# Shaping a minibinder against a DUF2281 protein

The target is a DUF2281 domain-containing protein from Pseudomonadota: MDTSPERLLEKLKNLPPQRLSEVEDFVDFLKGRDERARAAASRRLGEAMARLDALSLPPLTADEVQAEIQAARAERRGARRADRR

The starting design is a minibinder with four helices: SNSFIDLFLEEISDEQFERFEEALSIVEEALDKEELTPEEREELKAAVLEIIQLMIDFLEDFPVGEDELKQFRDVVKLLVQLAR

Predicted starting complex, target first:
Amino acid sequence: MDTSPERLLEKLKNLPPQRLSEVEDFVDFLKGRDERARAAASRRLGEAMARLDALSLPPLTADEVQAEIQAARAERRGARRADRR
Amino acid sequence: SNSFIDLFLEEISDEQFERFEEALSIVEEALDKEELTPEEREELKAAVLEIIQLMIDFLEDFPVGEDELKQFRDVVKLLVQLAR
């Protein structure tokens, strides 16, 4: 029994104006909360990267970086193939 | 600020965002430790690769500009250092 936009609209159409306004406020609150969560996650990743950069680890060559990207993509394809057996 | 990261996190689905947050938490925990067990290193490597894969999946579906592509490559270079 999943909530859908059509089911939501059916629930809303008979609400008095004050109650409908309260629903709109709650939707705005939820959207703002989601947007803030994503902005916070962006800052968290940026801070993690700054901490990593400060460690002054030996740099990777462009070839080494590409090898890791290709390994990640190959590992993901193998996992999908196993799941689809 | 990194406009690629902002755009990526703004545009991915809620399911992808949950996967990202889980992986990021593992990375953050690893950075707080002086030493990792072999098991923790494998978990960290998997988390870094998950983040990179989410970014690659995003780029396959969402065209971005050259500035964002450069930023993406810089992000990957740093994250891959952590996985090695």
């Amino acid at each position: 029994m999943d909530t859908s936009p059509e089911r939501l609209l059916e629930k809303l159409k008979n609400l008095p104006p004050q109650r409908l306004s309260e629903v709109e406020d709650f939707v705005d609150f939820l959207k703002g909360r989601d947007e803030r969560a994503r902005a916070a996650a962006s800052r968290r990743l940026g801070e993690a990267m700054a901490r990593l950069d400060a460690l002054s680890l030996p740099p990777l060559t462009a070839d080494e970086v590409q090898a890791e990207i290709q390994a990640a993509r190959a590992e993901r394809r193998g996992a999908r193939r196993a799941d689809r057996r | 600020s990194n406009s690629f990261i902002d755009l990526f996190l703004e545009e991915i689905s809620d399911e992808q965002f949950e996967r990202f947050e889980e992986a990021l938490s593992i990375v953050e925990e690893a950075l707080d430790k002086e030493e990792l067990t072999p098991e923790e290193r494998e978990e960290l490597k998997a988390a870094v690769l998950e983040i990179i894969q989410l970014m690659i999946d995003f780029l396959e579906d969402f065209p971005v500009g050259e500035d964002e592509l450069k930023q993406f490559r810089d992000v990957v270079k740093l994250l891959v250092q952590l996985a090695r």

Binder helices 1 and 2 lie along a helical stretch of the target, where R38, R44 and R51 border the nonpolar A41, L45 and A48. Binder helix 4 meets target M49 and L52, the loop carrying L57 and L60, and V65 and I69 beyond it. Binder helix 3 faces target A72, R73 and R76.

All structures and outcomes here are computed, so any effect on binding is a plausible prediction rather than a measurement. Each round mutates the running best binder, and its mutations carry forward only if the variant ranks higher.

## Along the target's arginines

What does E28K+E50N do to the starting design?

Result: It ranks lower. In helix 2, binder E28 forms a salt bridge with target R44. Lysine still touches R44 but loses the bridge and brings positive charge near target R51, while binder S25 loses its hydrogen bond to R44. Position 50 has no steady target contact either way, though its share of the outcome is unknown.

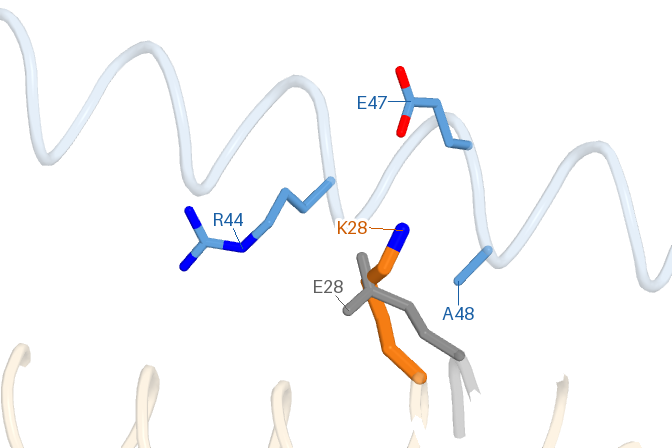
E28K near target R44, E47 and A48, with the old side chain gray, the new one orange and target residues blue. Each close-up shows one of several predicted models, with close polar atoms joined by dashes; some don't hold up in repeat predictions, and the text doesn't count them.

How does D6E+Q53F fare?

Result: The rank is about the same. In helix 1, the longer glutamate gives up a hydrogen bond to target S42. In helix 3, F53 keeps contact with target R76 and reaches A72. These effects may be small or may cancel.

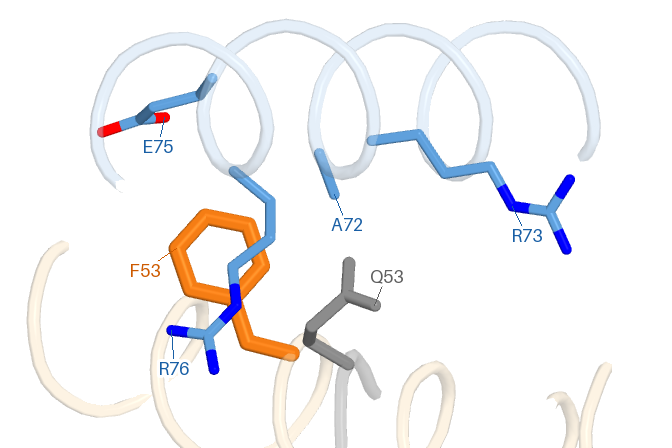
Q53F beside target A72, R73, E75 and R76.

What happens with L9R+E28D?

Result: This variant ranks far lower and cannot be placed reliably on the target. Binder L9, in helix 1, rests against target A41 and S42, close to R38, so a long cation may fit poorly there. Shortening E28 could also disturb its bridge to target R44.

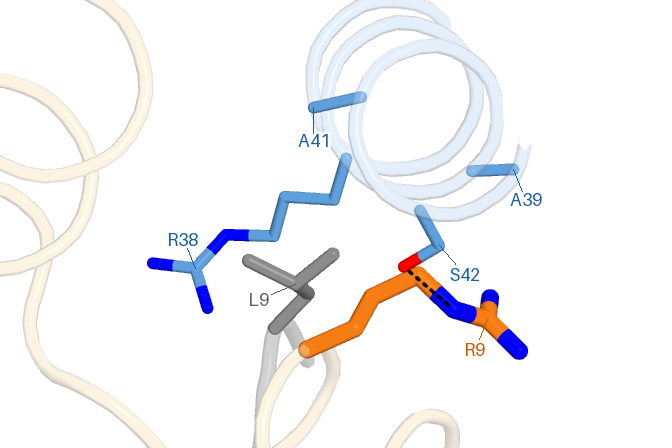
L9R among target R38, A39, A41 and S42.

## Helix 4 and the flanking helices

Where does D32E+E50L+L82V land?

Result: Roughly level with the starting design. Binder E32 keeps its charge but loses the salt bridge to target R51. At the end of helix 4, the smaller V82 still meets target L52, while position 50 remains out of steady contact.

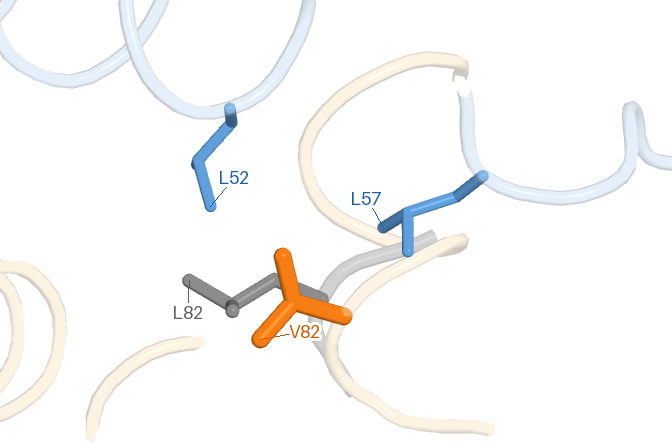
L82V beside target L52 and L57.

What about L9V+Q81A+L82F?

Result: It ranks higher and becomes the running best. Binder V9 keeps the backbone hydrogen bond to target R38 and nestles against R38 and S42. Binder A81 stays on target L57 but gives up L60 and a hydrogen bond to the P58 backbone. The F82 ring extends beyond target L52 to L55 and L57. A better nonpolar fit is plausible, but no single mutation can take the credit.

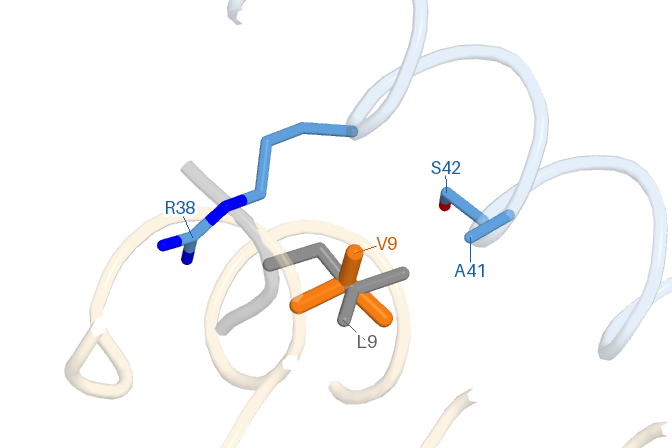
L9V against target R38, A41 and S42.

Does E28R+K77S change the ranking?

Result: The design ranks higher, and both mutations join the running best. Binder R28 lies against target R44, putting like charges together in place of a salt bridge, and the S25 hydrogen bond goes. In helix 4, K77 rests on target P59 and V65, whereas serine only grazes L60 and V65. Binder E60 gains a salt bridge to target R76. The contacts do not clearly explain the gain, but the bridge at position 28 appears dispensable.

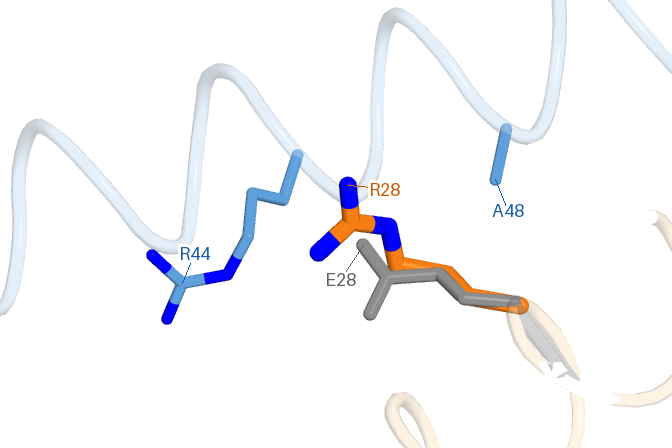
E28R beside target R44 and A48.

What follows from I5Q+L78F?

Result: Little changes in rank. In helix 1, Q5 keeps contact with target L45 but not S42. In helix 4, F78 covers target M49, L52 and D53 just as leucine does, so the ring finds no new partner.

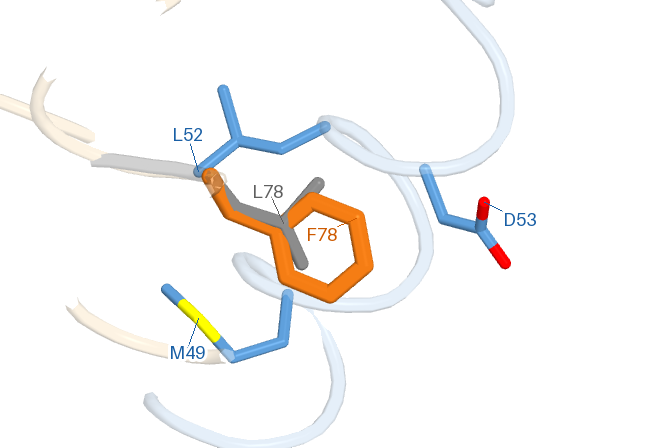
L78F against target M49, L52 and D53.

## Around the target's loop

How does S77Q+V80F+A81F compare?

Result: It ranks far lower. Binder Q77 reaches target P59 and L60, F80 keeps valine's partners L60 and E68, and F81 adds target P58. Meanwhile binder F82 loses target L55 and L57. The combined bulk may keep helix 4 from settling against the loop.

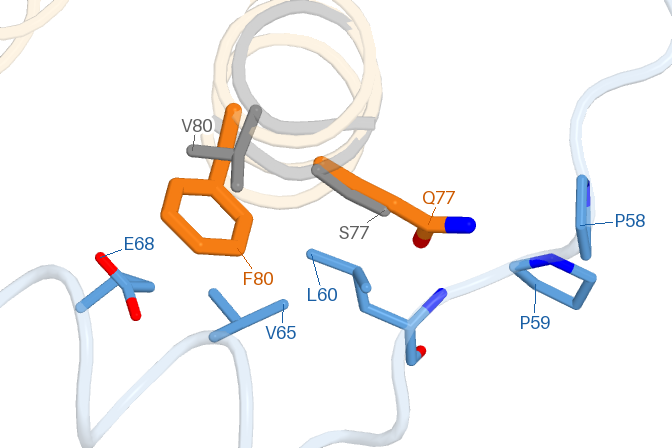
S77Q and V80F near target P58, P59, L60, V65 and E68.

And I12W+A81I?

Result: The pair ranks lower. In the loop after binder helix 1, W12 preserves the backbone hydrogen bond to target R38 without adding contacts. Binder I81 still touches target L57, but F82 loses that leucine and binder R84 leaves target L60. Crowding at position 81 is one possible cause.

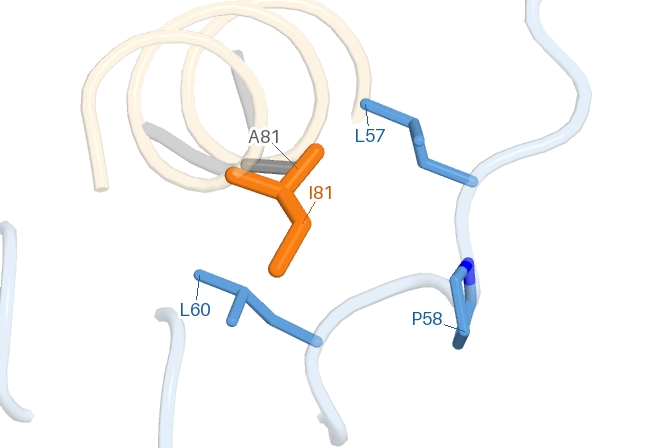
A81I beside target L57, P58 and L60.

What does I12Y+R73V bring?

Result: It ranks lower than the running best. Binder Y12 keeps the backbone bond to target R38, and binder V73, in helix 4, still meets target V65. The contacts leave the drop unexplained, though this round and the previous one both put a ring at position 12.

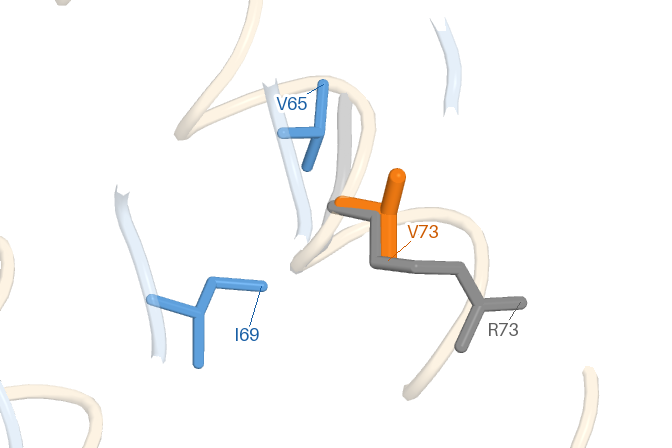
Binder R73V near target V65 and I69.

## The target helix from R38 to L55

Does D6Y+V75Y make a difference?

Result: The rank holds about steady. Binder Y6 loses the hydrogen bond to target S42, and Y75, in helix 4, takes over valine's contact with target M49. Nearby packing shifts, with binder L78 leaving M49 and L79 reaching target L52.

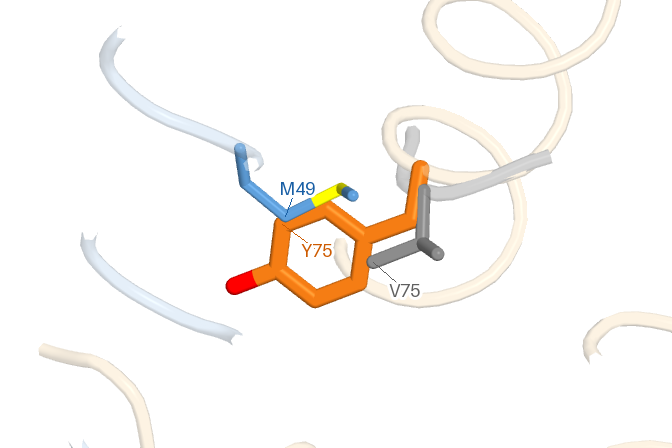
V75Y beside target M49.

What comes of F17L+L78A?

Result: The variant ranks about the same. In helix 2, L17 retains target R38 but loses A41, while binder A78 retains target L52 but loses M49 and D53. With alanine and phenylalanine both tolerated, size seems to matter little at position 78.

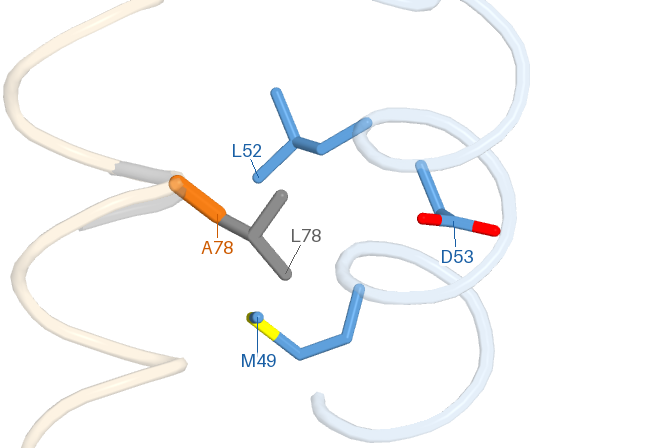
L78A near target M49, L52 and D53.

Where does D14S+L31W+S77G leave the design?

Result: Lower in rank. At the start of helix 2, serine cannot replace the D14 salt bridge to target R38. Farther along, W31 touches target A48 and R51 but loses L52 and the backbone hydrogen bond to R51. Binder G77 skims the target as serine does, though glycine can loosen a helix. Any of these could contribute.

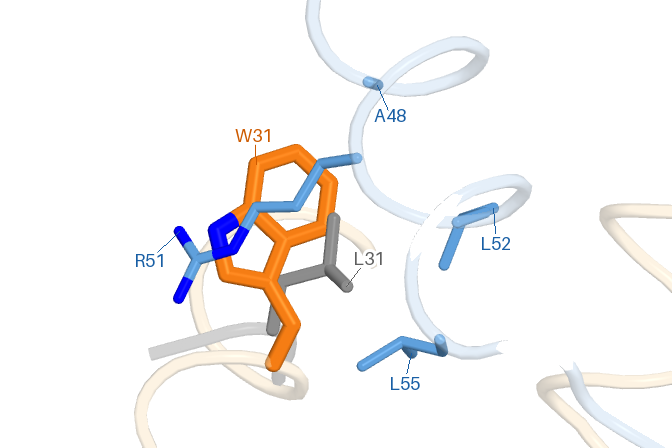
L31W among target A48, R51, L52 and L55.

How about E21Q+L31V+F72S?

Result: This combination ranks lower. In helix 2, neutral Q21 loses the salt bridge to target R44, and V31 loses target A48 and the backbone bond to R51. In helix 4, S72 lacks phenylalanine's contact with target I69. Binder D57 and E60 also lose their bridges to target R76, so the cost may be widely spread.

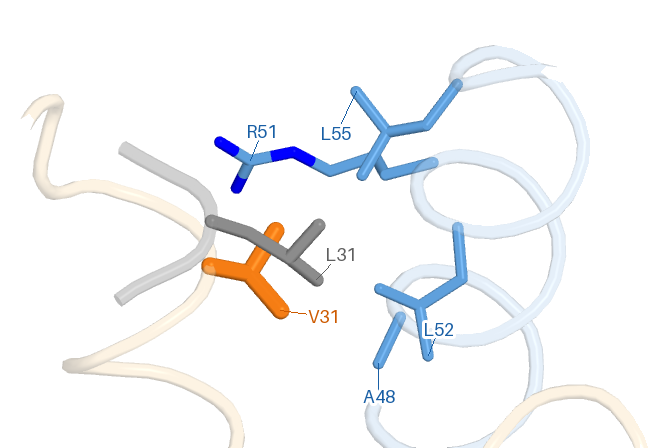
L31V among target A48, R51, L52 and L55.

What is the effect of E10Y+F72K+L79S?

Result: The design ranks far lower. In helix 1, Y10 keeps its backbone bond and adds packing against target R38 and A39. Binder K72 still reaches target I69 but brings a charge to that nonpolar spot, and S79 loses target M49. The bridge from binder E21 to target R44 also disappears. Making helix 4 more polar plausibly harms both its own packing and the interface.

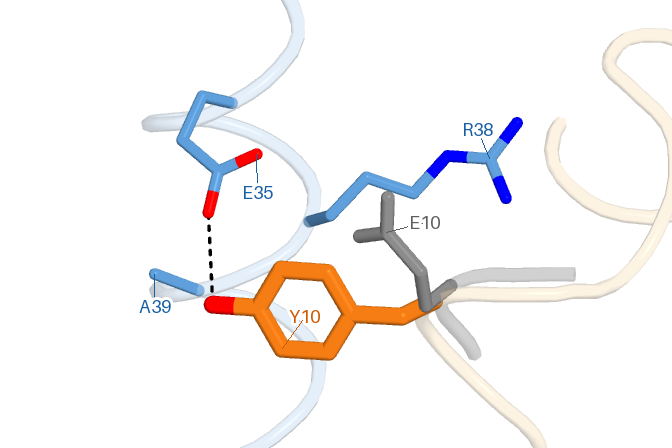
E10Y near target E35, R38 and A39.

How does E11D+L31E turn out?

Result: It roughly ties with the running best. Position 11, in helix 1, only brushes target R38 with either acid. Binder E31 preserves leucine's contacts with target A48, R51 and L52, including the backbone bond, and adds a salt bridge to R51. Glutamate's carbon stem can apparently stand in for leucine when an arginine is there to meet its charge.

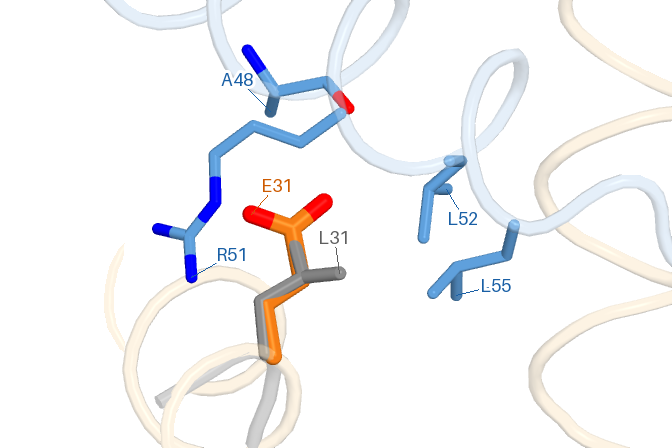
L31E among target A48, R51, L52 and L55.

## Target R38 and the leucine patch

What happens under V9Q+F82I?

Result: It ranks far lower, with no dependable placement on the target. In the running best, V9 sits against target R38, A41 and S42, and F82 covers target L52, L55 and L57. Since valine is tolerated at position 82 earlier, and the L9R variant also lacks a reliable placement, a long polar residue at position 9 is the likelier cause. Neither round isolates it.

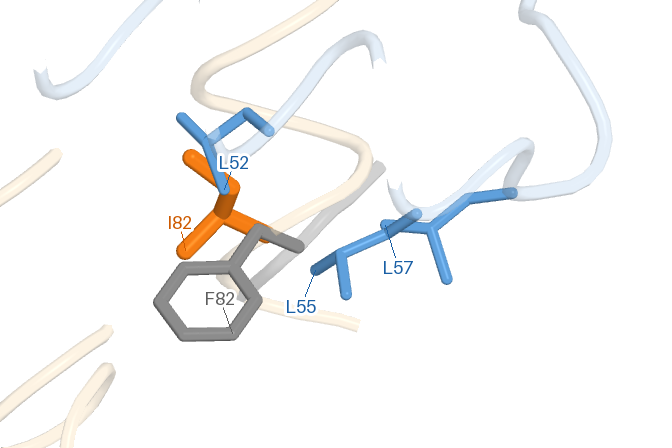
F82I, laid onto the earlier design's pose, near target L52, L55 and L57.

What does S13A+F82M do?

Result: The ranking hardly moves. Binder loop position 13 stays at the fringe of target R38. Binder M82 keeps target L52 but gives up L55 and L57, which suggests that the ring's wider reach is not essential.

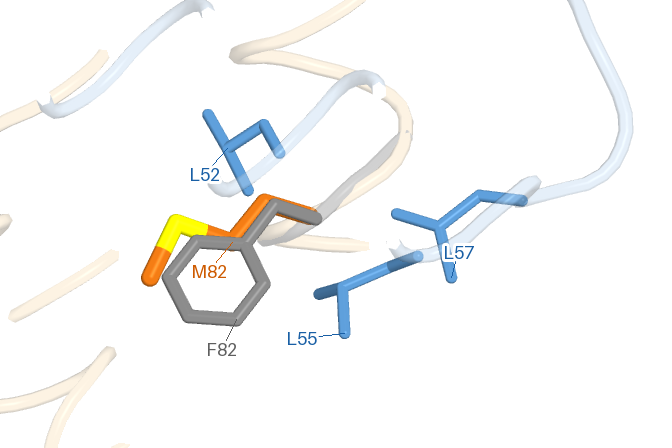
F82M beside target L52, L55 and L57.

## The whole interface

The best design carries L9V+E28R+K77S+A81's parent substitution Q81A+L82F, ranks far higher than the start, and has a confidently predicted interface. Its sequence is: SNSFIDLFVEEISDEQFERFEEALSIVREALDKEELTPEEREELKAAVLEIIQLMIDFLEDFPVGEDELKQFRDVVSLLVAFAR

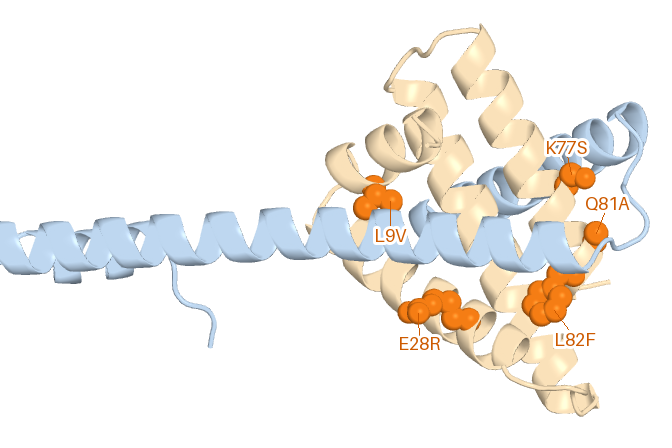
The final complex, with the target pale blue, the binder pale orange and side chains that differ from the start as orange spheres.

Because the mutations come in groups, preferences at single positions remain inferences. Around target R38, the predictions favor a compact nonpolar residue at binder position 9, with backbone hydrogen bonds from positions 9, 10 and 12. They favor keeping acids at positions 14 and 21 opposite target R38 and R44, although position 28 needs none. At position 31, leucine or glutamate preserves both the packing and the backbone bond to target R51.

On binder helix 4, the predictions favor hydrophobic F72 and L79 against target I69 and M49, small residues such as S77 and A81 beside the target's loop, and a nonpolar residue at position 82 against target L52. Binder positions 6 and 78 are forgiving. The changes to avoid are long polar side chains at position 9, rings at 12, tryptophan or valine at 31, polar replacements at 72 and 79, and extra bulk around 81.